Scientist: A lone tryptophan sits on a helix beside a strand in our target, an Lrp/AsnC family transcriptional regulator from Alphaproteobacteria.

The target, possibly one domain of the protein, is: MALVFVQFRCTPGQTYDVANAIWDREVVSELYSTSGDYDLIAKVYIPEDQDVGHYLSSRLFDIPGIQRTLTTMTFKAF

The starting nanobody is: QVQLVESGGGVVQPGRSLRLSCAASGFTSGIYGLGWYRQAPGKQRELVASIRAESGTINYADSVKGRFTISRDNSKNTMYLQMNSLKPEDTAVYYCATRQFYGFRLYEYWGQGTQVTVSS

Colleague: All structures and outcomes here are computed, and none is measured. Numbering runs sequentially along each chain, without an antibody scheme.

Scientist: In the binder's CDR3, Phe101 rests against target Tyr16, Ala19, Tyr32 and Ser33. What does Phe101 to Ser do?

Colleague: Predicted binding is reduced, and the variant cannot be placed reliably. Serine is probably too small to span helix and strand as the ring does.

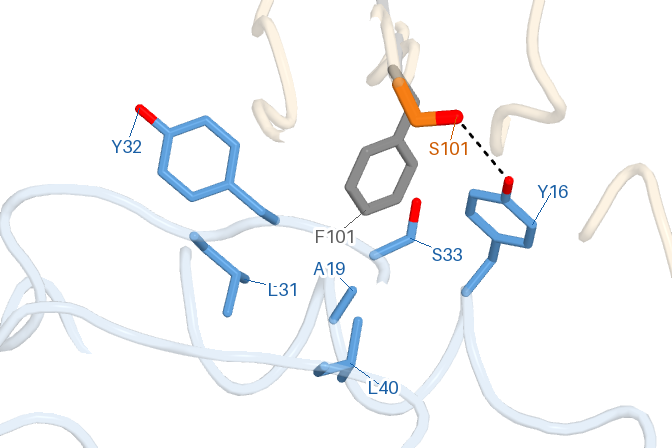
Phe101 to Ser is shown with the old side chain gray, the new one orange, and target residues, including Tyr16 and Tyr32, blue. In every panel, a dashed line is a polar contact in that particular model; the text goes by what most predictions agree on, which may be fewer bonds.

Scientist: The binder's own Tyr32, in CDR1, touches target Tyr16. What about Tyr32 to His?

Colleague: The calculation disfavors it and gives no dependable pose. A smaller, more polar ring may pack less well on Tyr16.

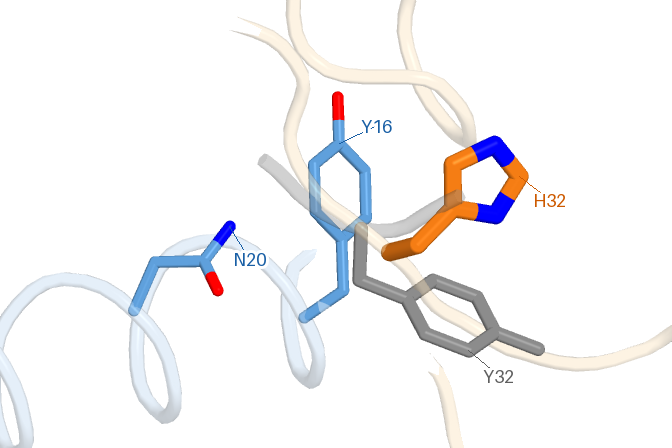
Binder Tyr32 to His appears beside target Tyr16 and Asn20.

Scientist: Arg52 in CDR2 forms a salt bridge with target Asp24. How does Arg52 to Tyr fare?

Colleague: It is predicted to bind more tightly and becomes the current lead, the base for subsequent mutations. Tyrosine hydrogen-bonds to Asp24 and lies against target Asp17 and Asn20. Covering more helix seems to outweigh losing the salt bridge and some of binder Glu54's contacts with target Gln14, Thr15 and Tyr16.

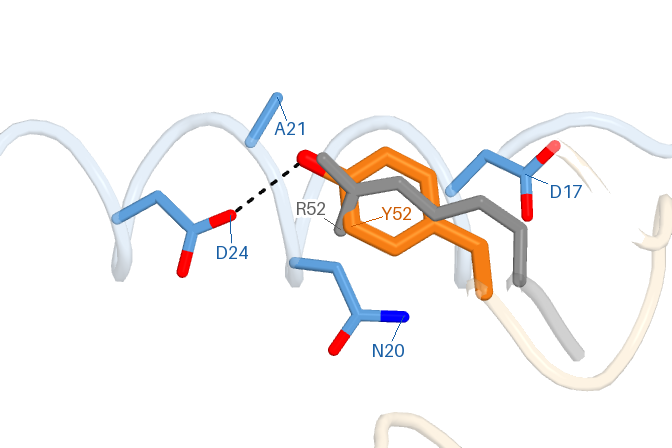
Arg52 to Tyr is drawn with target Asp17, Asn20 and Asp24.

Scientist: Binder Arg105 lies against target Glu30 and Tyr32 on the strand. And Arg105 to Ser?

Colleague: That is expected to reduce affinity sharply. No trustworthy pose emerges, but serine presumably lacks both the reach and the positive charge that suit Glu30.

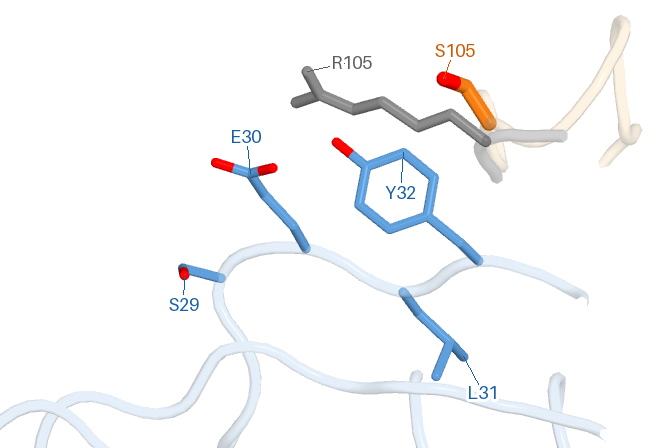
Arg105 to Ser is shown near target Glu30 and Tyr32.

Scientist: What about Ser55 to Gly, where the binder's hydroxyl bonds to target Asp17?

Colleague: It is strongly disfavored by the calculation, leaving the binding mode uncertain. Glycine removes the hydroxyl and may also loosen CDR2.

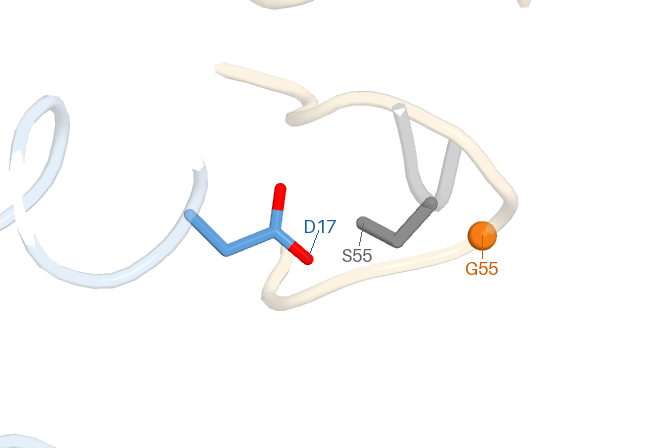
Ser55 to Gly appears with target Asp17.

Scientist: Binder Leu106 touches that tryptophan, target Trp23, and both packs and pairs backbones with target Leu31. What follows from Leu106 to Val?

Colleague: The variant is predicted to bind far more weakly, with no reliable placement. Shorter and branched close to the backbone, valine may fall short of Trp23.

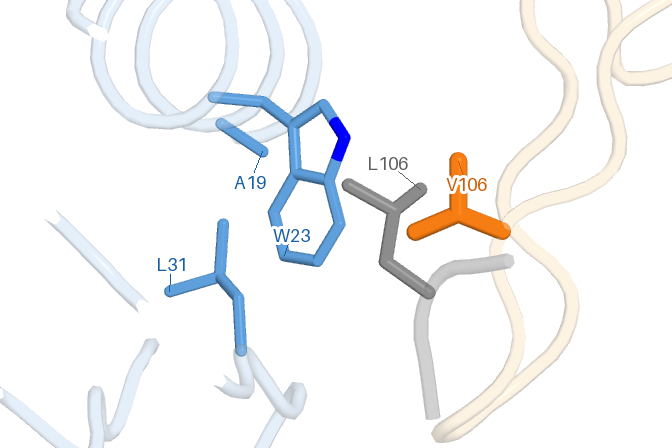
Leu106 to Val is drawn with target Ala19, Trp23 and Leu31.

Scientist: Back at the binder ring that touches target Tyr16, Ala19, Tyr32 and Ser33, what does Phe101 to Tyr give?

Colleague: Predicted binding is greatly reduced, and the pose is uncertain. The added hydroxyl may crowd a snug site or be buried without a partner.

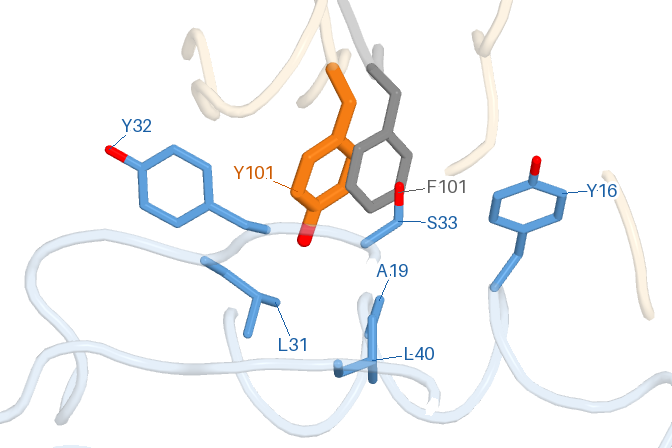
Phe101 to Tyr is overlaid on the earlier design's pose, near target Tyr16, Leu31 and Leu40.

Scientist: Binder Tyr52 covers target Asp17 and Asn20 and bonds to Asp24. How about Tyr52 to Asn?

Colleague: This step is predicted to be very harmful. With no dependable structure, I can only infer that asparagine is too short to do both jobs.

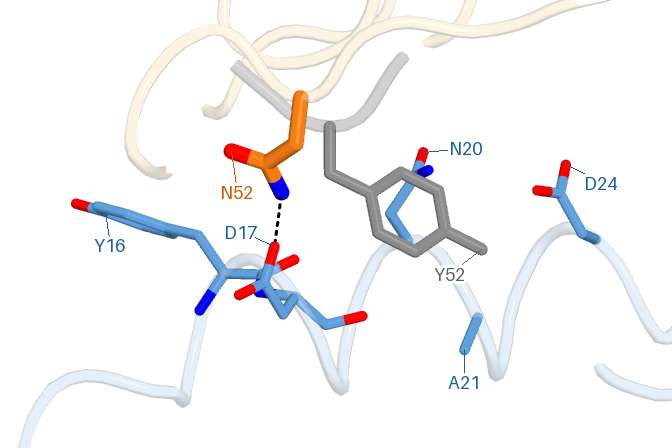
Tyr52 to Asn appears beside target Asp17, Asn20 and Asp24.

Scientist: Gly33 in CDR1 just grazes target Asn20. What happens with Gly33 to Glu?

Colleague: The calculation disfavors it heavily and settles on no clear pose. Repulsion from nearby target Asp24 is a plausible cause.

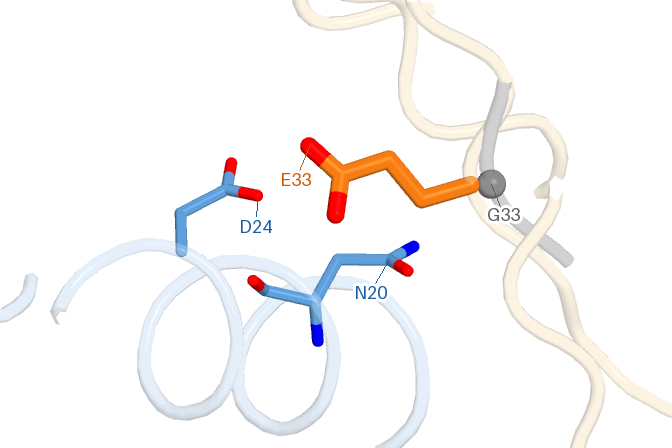
Gly33 to Glu is overlaid on the earlier design's pose, near target Asn20 and Asp24.

Scientist: And Tyr52 to Ser, at the binder's contact with target Asp17, Asn20 and Asp24?

Colleague: Much weaker binding is predicted, again without a credible pose. As with asparagine, a small polar group apparently cannot replace the ring.

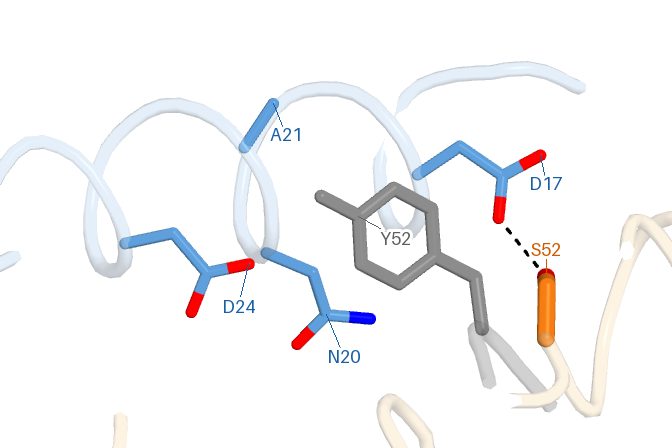
Tyr52 to Ser is shown with target Asp17, Asn20 and Asp24.

Scientist: What does Gly33 to Tyr do where the binder brushes target Asn20?

Colleague: It is expected to enhance affinity, and it joins Tyr52 in the current lead. The ring packs against Asn20, probably filling empty space without glutamate's charge. Binder Glu54 also ends up near the similarly charged target Asp17.

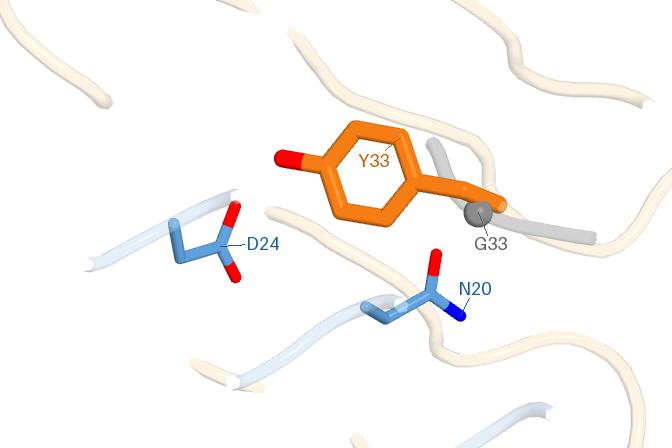
Gly33 to Tyr is drawn beside target Asn20 and Asp24.

Scientist: Binder Ser55 hydrogen-bonds to target Asp17. How does Ser55 to Thr compare?

Colleague: Predicted binding is essentially unchanged, so serine stays. Threonine keeps the bond and adds packing on Asp17, while binder Glu54 gains contacts with target Gly13, Thr15 and Asp17. Taken with glycine, this suggests the hydroxyl is what matters.

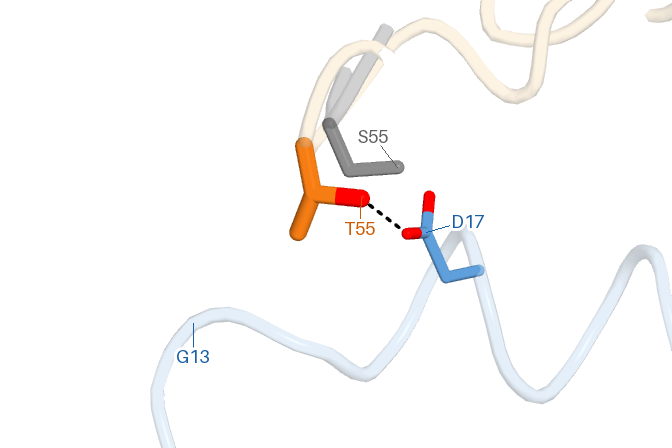
Ser55 to Thr appears with target Gly13 and Asp17.

Scientist: What about Tyr52 to Leu, replacing the binder ring along target Asp17, Asn20 and Asp24?

Colleague: That is predicted to be harmful. Leucine only skims Asp17 and Asn20 and cannot bond to Asp24, and binder Tyr32 loses a backbone hydrogen bond to Asn20. Hydrophobicity alone seems insufficient, even though binder Glu54 no longer sits close to Asp17's charge.

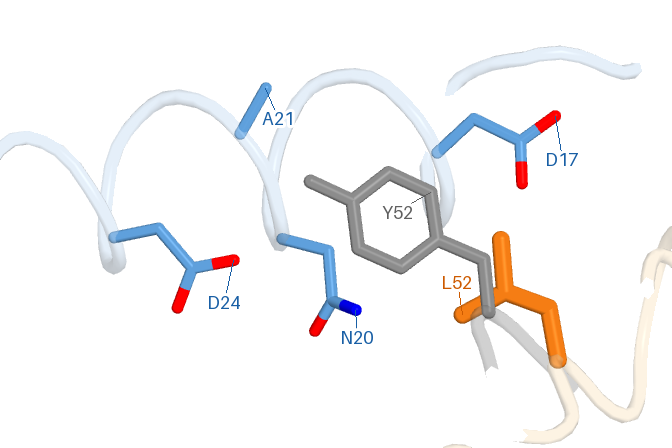
Tyr52 to Leu is shown against target Asp17, Asn20 and Asp24.

Scientist: In the current lead, binder Tyr32 touches target Tyr16, and its backbone bonds to target Asn20. What of Tyr32 to Ile?

Colleague: Predicted binding is greatly improved, making this the current lead. Isoleucine keeps both interactions and also packs against Asn20. A compact, branched hydrophobe may fit this helix better than tyrosine or histidine, though the added contact hardly explains so large an effect.

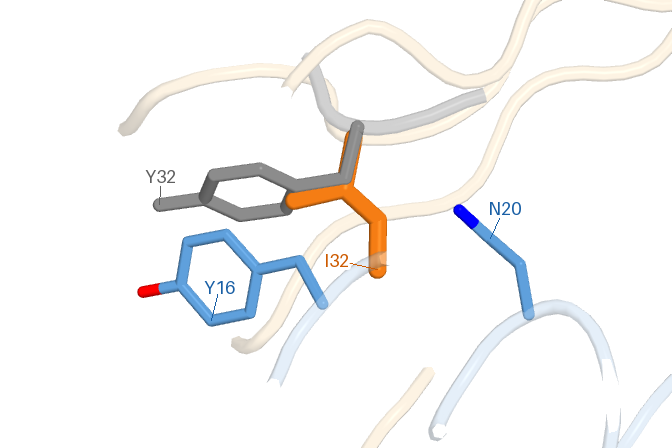
Binder Tyr32 to Ile is drawn with target Tyr16 and Asn20.

Scientist: Binder Glu54 touches target Gln14 and Tyr16 and bonds to the backbone of Tyr16 and Asp17, close to Asp17's charge. What does Glu54 to Asp do?

Colleague: It is predicted to be harmless but no real help, so glutamate stays. Aspartate retains only the Tyr16 packing. Lost hydrogen bonds and relieved repulsion may roughly cancel.

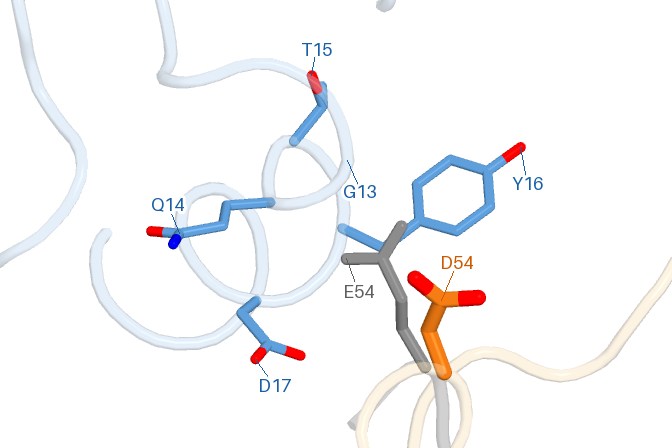
Glu54 to Asp appears near target Gln14, Tyr16 and Asp17.

Scientist: And Tyr52 to Ala, where the binder meets target Asp17, Asn20 and Asp24?

Colleague: It is expected to reduce affinity. Alanine scarcely reaches Asp17, and binder Glu54 loses its contact with target Gln14 and its bond to Asp17's backbone. The ring may therefore help position CDR2 as well as covering the helix.

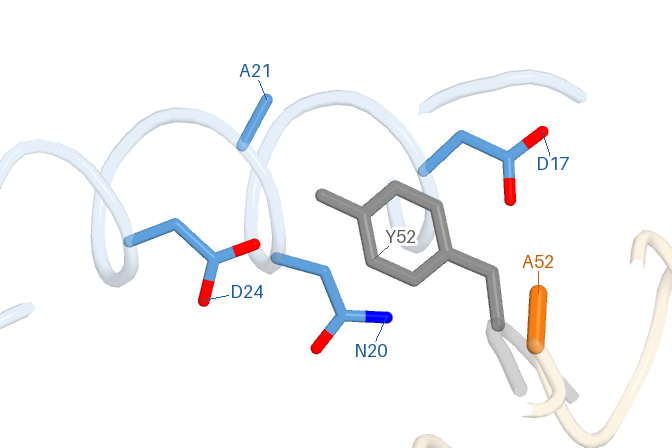
Tyr52 to Ala is shown with target Asp17, Asn20 and Asp24.

Scientist: Binder Arg105 rests on target Glu30 and Tyr32. How does Arg105 to Asp fare?

Colleague: This variant is predicted to bind much more weakly. Aspartate still touches target Tyr32 but loses Glu30, which likely repels it. A new bond from binder Glu54 to the backbone of target Thr15 does not compensate.

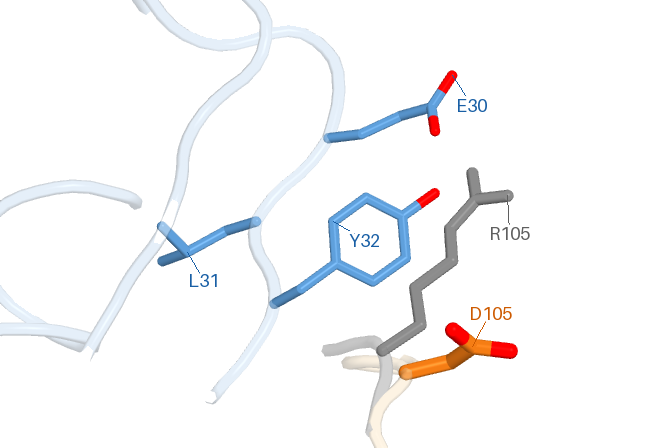
Arg105 to Asp is drawn beside target Glu30, Leu31 and Tyr32.

Scientist: Binder Leu106 contacts target Trp23 and Leu31, with a backbone bond to the latter. What about Leu106 to Tyr?

Colleague: Predicted binding is about the same, and leucine stays. Tyrosine keeps those interactions, reaches target Ala19 and Asn20, and hydrogen-bonds to Asn20. Binder Phe101 gains target Leu40, but binder Ile32 loses its packing on Asn20, so the gains may be offset.

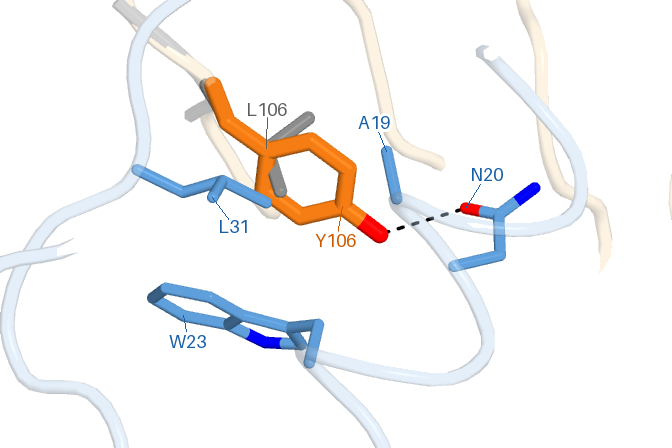
Leu106 to Tyr appears among target Ala19, Asn20, Trp23 and Leu31.

Scientist: Which design comes out best overall?

Colleague: The one carrying Arg52 to Tyr, Gly33 to Tyr and Tyr32 to Ile. It is predicted to bind far more tightly than the start, with a confidently modelled interface.

Its sequence is: QVQLVESGGGVVQPGRSLRLSCAASGFTSGIIYLGWYRQAPGKQRELVASIYAESGTINYADSVKGRFTISRDNSKNTMYLQMNSLKPEDTAVYYCATRQFYGFRLYEYWGQGTQVTVSS

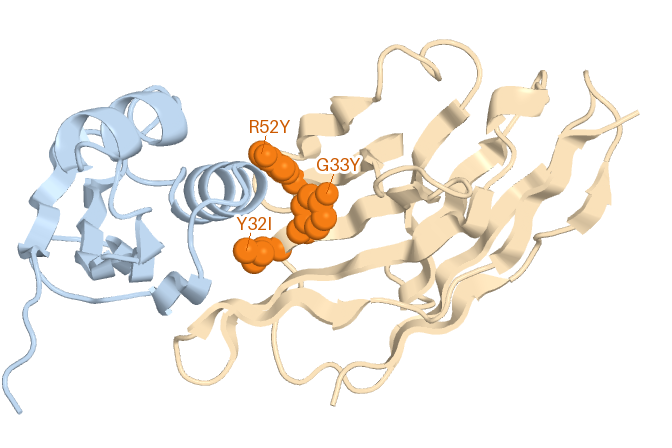
The final complex shows the target in pale blue and the binder in pale orange, with side chains that differ from the start as orange spheres.

Scientist: So what does this target want from a binder?

Colleague: Along the helix, the predictions favor uncharged packing around target Asn20, from isoleucine at binder position 32 and tyrosines at 33 and 52, the last also bonding to target Asp24. They favor a hydroxyl at binder 55 for target Asp17, and accept either acidic residue at 54. Binder Arg99 forms a salt bridge with Asp24 and binder Glu108 bonds to target Trp23, though no mutation tests either.

Toward the strand, the backbones of binder Phe104 and Leu106 pair with target Ser33 and Leu31. Here the predictions favor phenylalanine at binder 101, arginine at 105 beside target Glu30, and leucine or tyrosine at 106 to reach Trp23. They disfavor acids at 33 and 105, smaller residues at 52, histidine at 32, glycine at 55, valine at 106, and either serine or tyrosine at 101. Extra contacts alone do not guarantee better predicted binding.